# A helical minibinder on the aromatic face of a tetratricopeptide repeat protein

The surface that the binder covers is a stretch of helices and short loops, rich in tyrosines, with an exposed tryptophan and scattered charged groups. It belongs to a tetratricopeptide repeat protein from Cyanophyceae and may be part of a single domain of a larger chain. The binder, 91 residues long, meets it mainly through its third and fourth helices.

Target sequence: YQGAIADYNQAINIKPDYAYAYFWRGSAKSDLGDKQGAIADYNQAIKIKPDYAYAYYNRGSAKKNLGDYQGAIADYNQAIKIKPDDAYAYYNRGIAKKNLGDKQGAIADYNQAAQLYSQQGNMEEYRKALDRIKNLEK

Starting binder: DDDDDDDDDAMLLALQELAIEYAAERGVDPEEAREAVVRAAASLPPGSSVFEVMAVILARVRARADEPGFDADAFLDVLDDVVMEYERARE

Structure prediction before any mutation:
């Protein structure tokens, strides 16, 4: 991972407006546990490319992992606006809503994720979304 | 140690399958996307991460950005899909 970060640093040095390099550096940092550094890189990716759905999604996920559930929801909203068929964005927005106590909003998001997962053939994720609904309705 | 080669083979196979699938969805040549993954992985030491593979591809796509008929953004969008799906499957 440190080798990858060094390579992305070089890519950014050569082309400072290379949104993909910031996005992937942020993703490598997140995998190493550096959620704050990942957010800073996703901020740069979004500044360069404001319609970068994956950057909003990954920034939302980093914020969720840090406990910033409202910030995560705002980012997942942007990811969904750009890419309405991203089942993972609905699923993870549902998790953030659940953690804020919005049980009905979480169930709605898990249902939308389940519908998209099923349409896309992602049956393991489909079952996970149904399990989330079941656990909230108990 | 020697089991690292099996993990590399599994990663490379998964990345190739995803590259073919997502390239077809975005109108990018599936074989070109698959070969980019294979060539990048081949240039790296055993045990290299997906992020090291993608860093090599980023640099090579950058070098091709002025090539007539090459849509670098479409190609990188395919690779975003590939990395995202590979990482999401590991969670």
């Amino acid at each position: 991972y440190q080798g990858a970060i060094a390579d992305y640093n070089q890519a950014i040095n050569i082309k400072p407006d290379y949104a993909y390099a910031y996005f992937w550096r942020g993703s490598a940092k997140s995998d190493l546990g550096d959620k704050q550094g990942a957010i800073a890189d996703y901020n740069q990716a979004i500044k360069i490319k404001p319609d970068y759905a994956y950057a909003y999604y990954n920034r939302g996920s980093a914020k969720k992992n840090l406990g910033d559930y409202q910030g995560a929801i705002a980012d997942y909203n942007q990811a969904i606006k750009i890419k309405p068929d991203d089942a993972y964005a609905y699923y993870n927005r549902g998790i953030a809503k659940k953690n804020l106590g919005d049980k009905q909003g979480a169930i709605a998001d898990y249902n939308q994720a389940a519908q998209l997962y099923s349409q896309q053939g992602n049956m393991e994720e489909y079952r996970k979304a149904l399990d989330r609904i079941k656990n909230l309705e108990k | 140690d020697d089991d690292d080669d099996d993990d590399d083979d599994a990663m490379l196979l998964a990345l190739q399958e995803l590259a073919i699938e997502y390239a077809a969805e975005r109108g990018v040549d599936p074989e070109e996307a698959r070969e980019a993954v294979v060539r990048a992985a081949a240039s790296l030491p055993p045990g290299s991460s997906v992020f090291e593979v993608m860093a090599v591809i980023l640099a090579r796509v950058r070098a091709r950005a002025d090539e007539p008929g090459f849509d670098a953004d479409a190609f990188l969008d395919v690779l975003d899909d590939v990395v995202m799906e590979y990482e999401r499957a590991r969670e």

All structures and effects described here are computational predictions, and none is confirmed by experiment. Each variant carries one substitution in the binder and is compared with the reference, the best design up to that point.

## The loop before helix 3

With p.Ser49Thr, predicted binding is essentially unchanged. The binder's Ser49 rests against target Tyr1, whereas threonine hardly reaches it. Binder Phe51 also leaves Tyr1, and binder Leu58 loses its backbone hydrogen bond to target Tyr18. These contacts appear to matter little on their own. Serine stays in the reference.

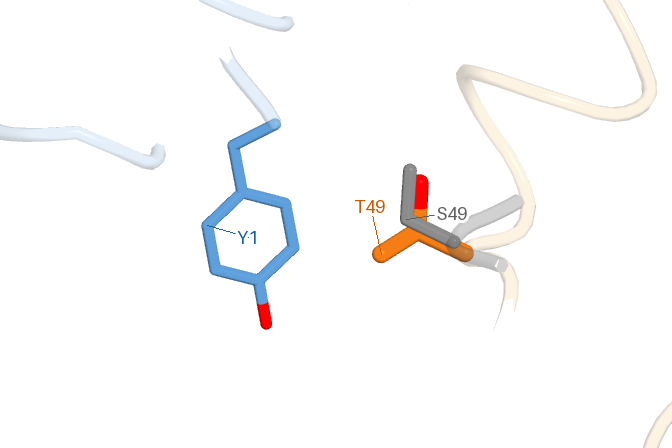
Close-up of p.Ser49Thr near target Tyr1, with the old side chain in gray, the new one in orange and the target in blue. Each close-up shows one of several predicted models, with close polar atoms joined by dashes; the description keeps to bonds found in a majority of the models.

## The faces of helices 3 and 4

The variant p.Asp80Gln ranks worse. From helix 4, the binder's Asp80 lies against target Tyr20, Trp24, Tyr52 and Tyr54, and forms hydrogen bonds with Trp24 and Tyr52. Glutamine keeps these neighbours but loses the bond to Trp24, and a new bond from binder Glu85 to target Tyr88 does not compensate. A short carboxylate is probably better placed than a longer amide to accept hydrogen bonds from both rings.

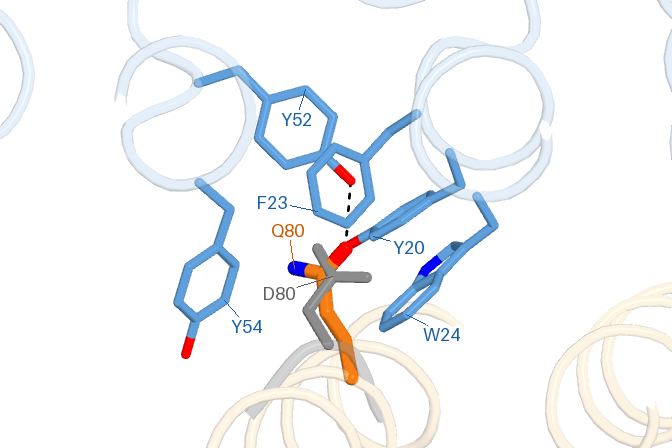
The p.Asp80Gln substitution among target Tyr20, Phe23, Trp24, Tyr52 and Tyr54.

The substitution p.Ala55Lys is predicted to destabilize the complex severely. In helix 3, the binder's Ala55 sits against target Asp7 and Tyr8, with a backbone hydrogen bond to Tyr8. Lysine gives up these contacts and only grazes target Trp24, while binder Asp80 loses its packing against that ring. The likely cause is a lack of room where the helix comes close to the target.

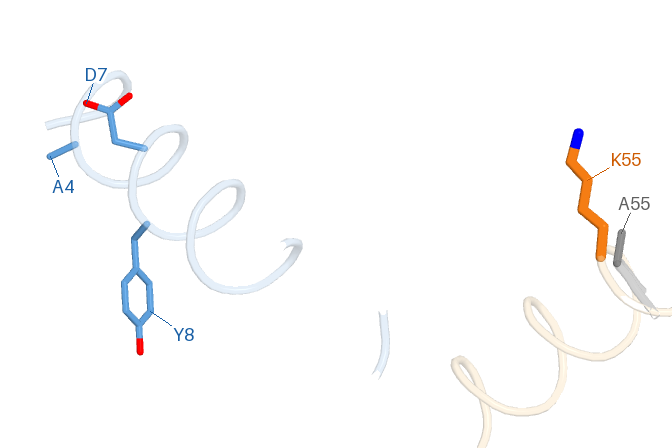
The p.Ala55Lys substitution beside target Ala4, Asp7 and Tyr8.

Predicted binding is sharply reduced by p.Leu76Lys. The binder's Leu76, in helix 4, touches target Tyr18 and Tyr20, and so does lysine. The losses appear in helix 3, where Ala55 and Leu58 lose their backbone hydrogen bonds and Leu58 parts from target Tyr8. A positive charge at this site may unsettle the way the two helices lie on the target.

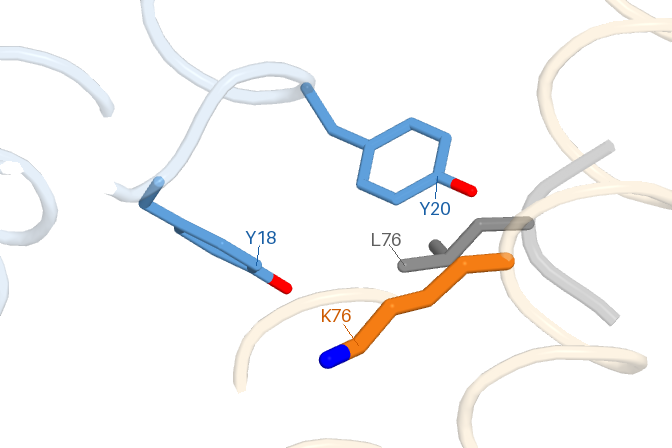
The p.Leu76Lys substitution with target Tyr18 and Tyr20.

At the same position, p.Leu76Trp ranks worse than the reference. Tryptophan forms a hydrogen bond with target Tyr18 and lies against target Tyr20 and Trp24, and binder Arg62 gains a bond to the backbone of target Ala11. Binder Leu58 loses its backbone bond to Tyr18. The contacts alone do not explain the decline, although the large ring may be awkward to accommodate.

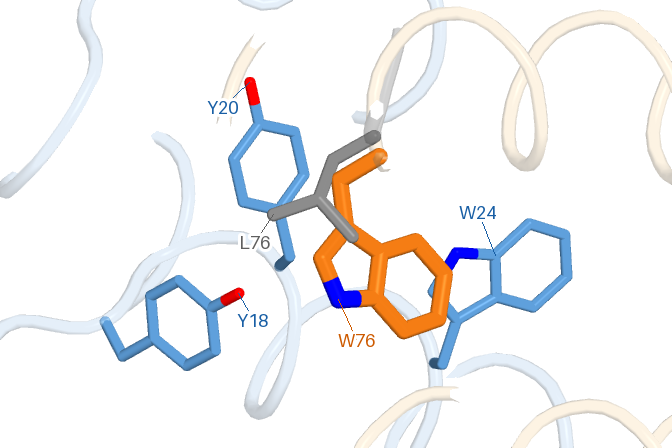
The p.Leu76Trp substitution with target Tyr18, Tyr20 and Trp24.

With p.Leu58Tyr, the modelled interface deteriorates greatly. The binder's Leu58 nestles among target Tyr8, Tyr18, Tyr20 and Ala21. Tyrosine reaches target Ala11 but loses Tyr20 and the backbone bond to Tyr18. Farther along helix 3, Phe51 loses its backbone bond to target Tyr8 and Glu52 leaves target Ala4. This suggests that the long, rigid ring shifts the helix out of a hollow that suits leucine.

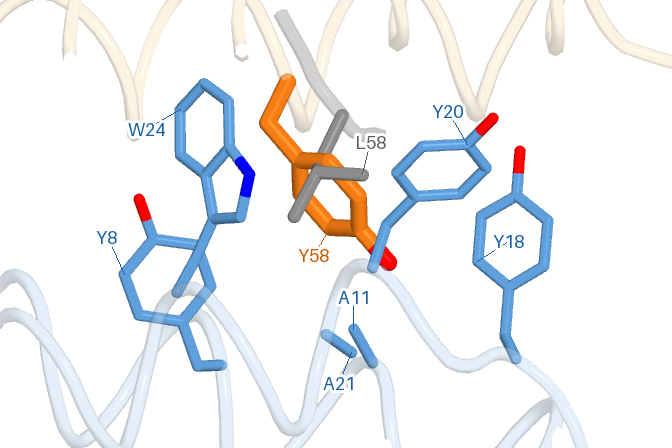
The p.Leu58Tyr substitution among target Tyr8, Ala11, Tyr18, Tyr20, Ala21 and Trp24.

The variant p.Met54Ile ranks about level with the reference. Isoleucine takes over the nonpolar contact that binder Met54 makes with target Trp24, while neighbouring Ala55 loses its backbone hydrogen bond to target Tyr8. The exchange is tolerated but offers no advantage, and methionine is retained.

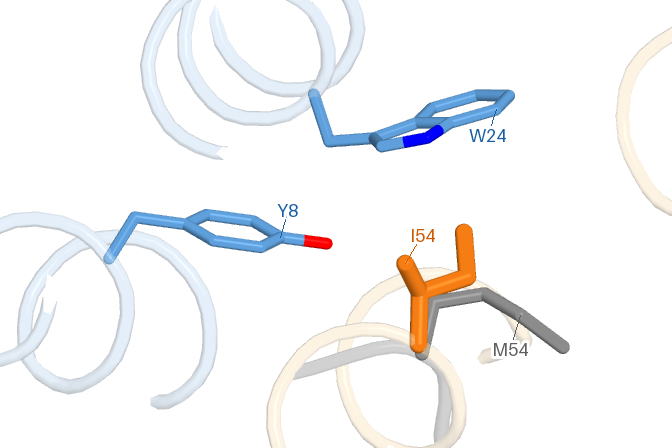
The p.Met54Ile substitution near target Tyr8 and Trp24.

Predicted binding is reduced by p.Ala55Glu. Where alanine meets target Asp7 and Tyr8, glutamate finds no lasting contact. Binder Ser49 and Glu52 also separate from target Tyr1 and Ala4, and binder Phe51 loses its backbone bond to Tyr8. Since a basic and an acidic side chain both do poorly here, size is the more plausible common cause.

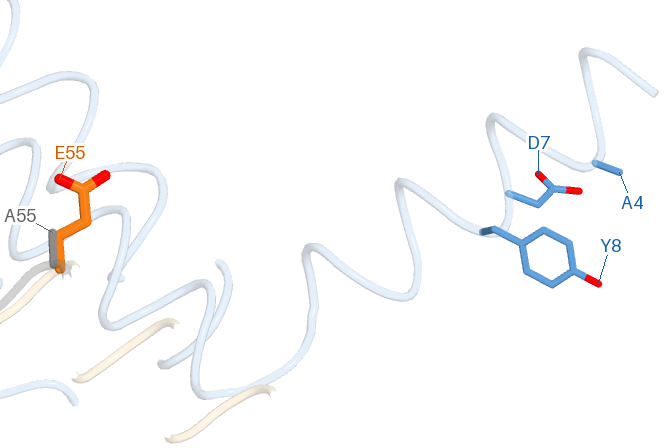
The p.Ala55Glu substitution beside target Ala4, Asp7 and Tyr8.

With p.Leu76Gln, predicted binding is improved. Glutamine keeps leucine's contact with target Tyr20 and releases Tyr18. Binder Glu85 gains a hydrogen bond to target Tyr88, while binder Ser49 and Phe51 move off target Tyr1. The contacts give no clear cause, but a neutral, flexible amide may suit this site better than leucine, a charge or a large ring. This variant becomes the reference, and Gln76 is carried forward.

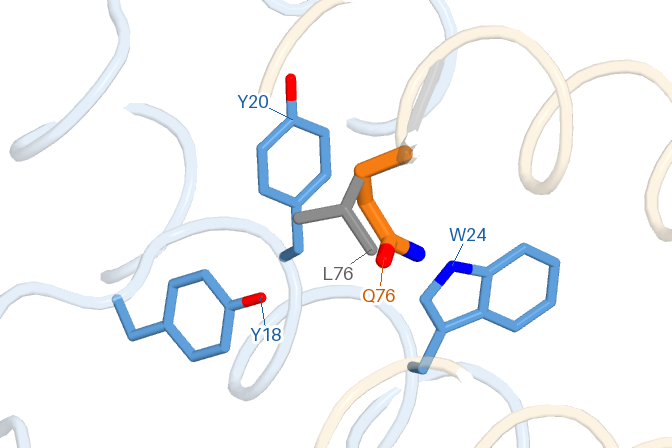
The p.Leu76Gln substitution with target Tyr18, Tyr20 and Trp24.

## Around target Trp24 and Tyr8

The variant p.Val83Met ranks far worse. Both valine and methionine at this helix 4 position touch target Trp24. With methionine, however, binder Asp81 loses its packing against target Tyr54, binder Leu58 leaves target Tyr20, and binder Ala55 loses its backbone bond to target Tyr8. Binder Asp80 picks up target Phe23. The longer side chain may act as a wedge that displaces both helices.

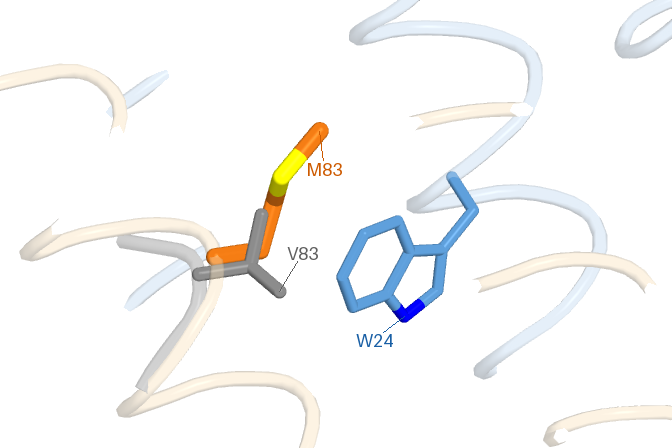
The p.Val83Met substitution against target Trp24.

Made in the reference that carries Gln76, p.Ala55Glu is predicted to destabilize the complex strongly. This time glutamate keeps alanine's packing against target Asp7 and Tyr8, which brings its negative charge close to that of Asp7. Binder Phe51, Leu58 and Arg62 lose target Trp24, Ala21 and Ile14, respectively, and a new salt bridge from binder Asp77 to target Lys49 does not make up the difference. Repulsion probably adds to the crowding.

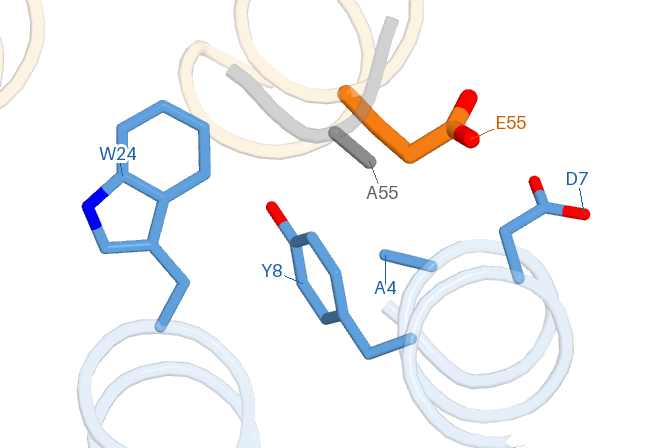
The p.Ala55Glu substitution with target Ala4, Asp7, Tyr8 and Trp24.

## The patch at target Ala11 and Tyr18

The modelled interface improves with p.Arg62Ile. The binder's Arg62, in helix 3, lies along target Ile14 and Tyr18 without forming a salt bridge. Isoleucine keeps Tyr18 and exchanges Ile14 for target Ala11 and Lys15. A compact hydrocarbon plausibly fits this patch better, and it removes a positive charge from the vicinity of Lys15. The gain comes even though binder Ala55 and Asp81 lose packing against target Asp7 and Tyr54. Ile62 joins Gln76 in the reference.

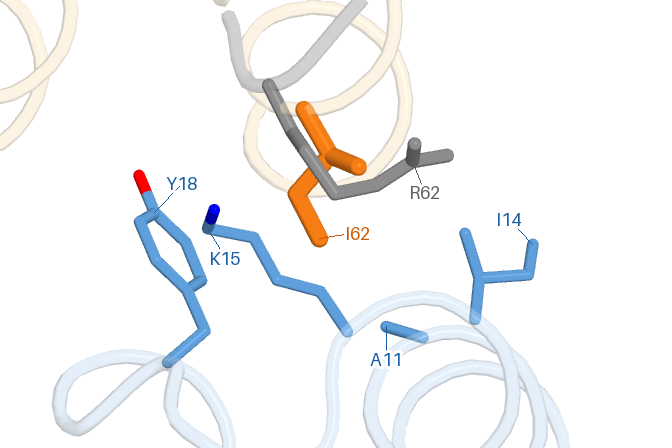
The p.Arg62Ile substitution among target Ala11, Ile14, Lys15 and Tyr18.

Predicted binding is greatly reduced by p.Ile62Phe. Like isoleucine, phenylalanine touches target Lys15 and Tyr18, but it meets Ile14 in place of Ala11, and the rest of the interface is unaltered. Hydrophobicity alone is evidently insufficient. Of the residues tried here, only isoleucine reaches Ala11, which suggests that its branched shape matters.

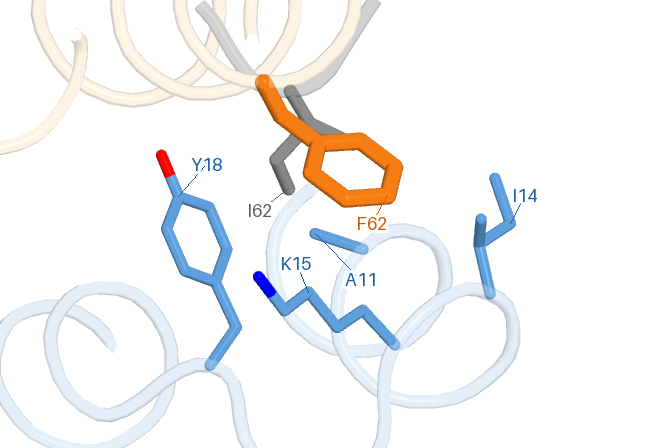
The p.Ile62Phe substitution among target Ala11, Ile14, Lys15 and Tyr18.

## The aromatic cluster and the helices over it

The variant p.Asp80Pro ranks far worse. The binder's Asp80 forms hydrogen bonds with target Trp24 and Tyr52, but with proline the complex has no reliably predicted arrangement, so no new contacts can be described. Proline lacks both the carboxylate and the backbone NH that a helix needs, and either deficit could contribute.

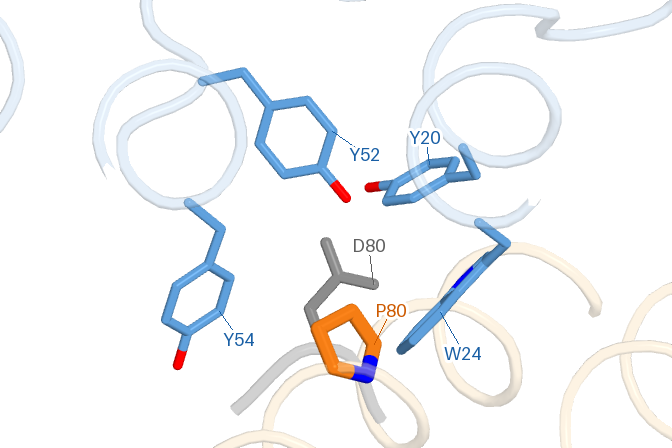
The p.Asp80Pro substitution with target Tyr20, Trp24, Tyr52 and Tyr54.

With p.Met54Leu, the modelled interface deteriorates markedly. Leucine touches target Trp24 just as methionine does. Binder Ala55 regains target Asp7 but loses its backbone bond to target Tyr8. That bond also disappears with isoleucine at position 54, at no evident cost in the earlier reference, so the contacts do not account for this large effect.

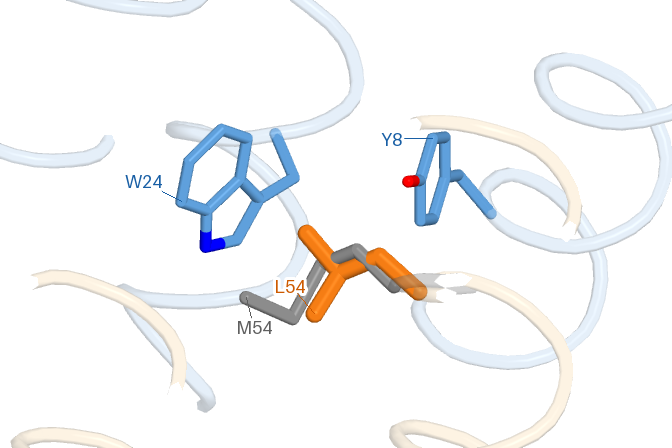
The p.Met54Leu substitution near target Tyr8 and Trp24.

The substitution p.Gln76Phe is predicted to destabilize the complex. Glutamine touches only target Tyr20, whereas phenylalanine also reaches Tyr18. Binder Asp73 gains a hydrogen bond to Tyr18, and binder Leu58 trades Tyr20 for target Ala11. As with tryptophan at this position, added contacts bring no benefit, perhaps because the ring disturbs the fit of Leu58.

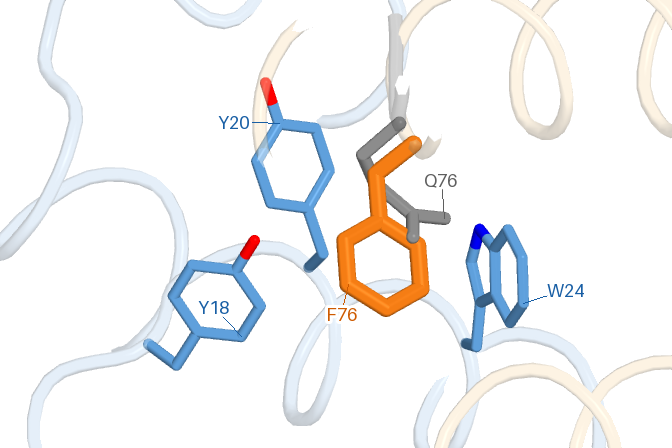
The p.Gln76Phe substitution with target Tyr18, Tyr20 and Trp24.

In the reference that carries Ile62 and Gln76, p.Ala55Lys ranks far worse. Alanine here contacts only target Tyr8. Lysine spreads over target Ala4, Asp7 and Tyr8 and forms a salt bridge with Asp7, but the backbone bond to Tyr8 is lost. Binder Glu52, Ile62 and Met84 also separate from target Ala4, Lys15 and Asn58. Even a complementary charge seems unable to pay for the extra bulk.

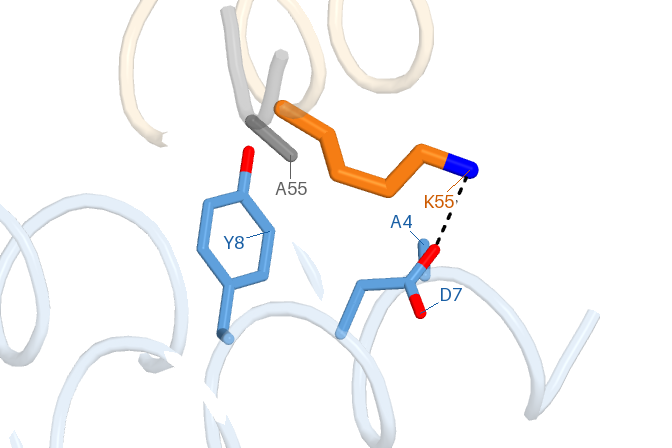
The p.Ala55Lys substitution beside target Ala4, Asp7 and Tyr8.

## The complex as a whole

The best design combines p.Leu76Gln and p.Arg62Ile. It ranks far better than the starting binder, and its interface is predicted with confidence.

Final binder: DDDDDDDDDAMLLALQELAIEYAAERGVDPEEAREAVVRAAASLPPGSSVFEVMAVILARVIARADEPGFDADAFQDVLDDVVMEYERARE

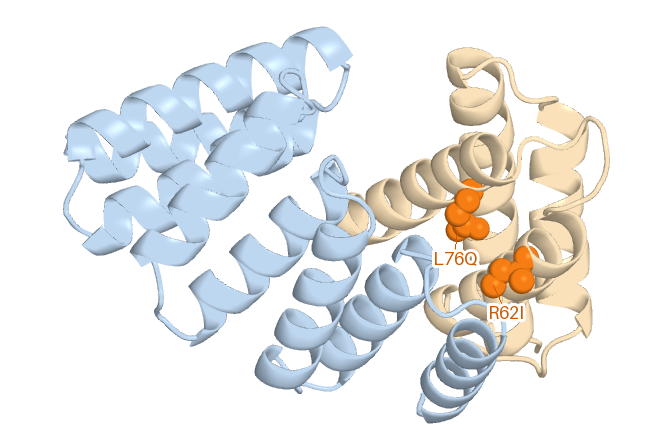
The whole final complex, with the target in pale blue, the binder in pale orange and the side chains that differ from the start as orange spheres.

On helix 3 of the binder, the predictions favor a close, mostly nonpolar fit: alanine at 55 against target Tyr8, leucine at 58 among target Tyr8, Tyr18, Tyr20 and Ala21, and isoleucine at 62 against target Ala11, Lys15 and Tyr18. Methionine suits position 54, over target Trp24, where isoleucine is tolerated in the starting design.

On helix 4, they favor neutral, polar glutamine at 76 beside target Tyr20, aspartate at 80 to accept hydrogen bonds from target Trp24 and Tyr52, and compact valine at 83 against Trp24. Binder Phe51 and Met84 add broad nonpolar contact, Asp77 and Asp81 bond to target Tyr20 and Tyr54, and Arg88 pairs with target Asp86, although no variant tests these residues.

The predictions disfavor long charged side chains at binder position 55, aromatic rings at 58, 62 and 76, lysine at 76, leucine at 54, methionine at 83, and glutamine or proline at 80. On this ring-covered surface, they favor side chains sized to the available space over larger ones that offer new contacts.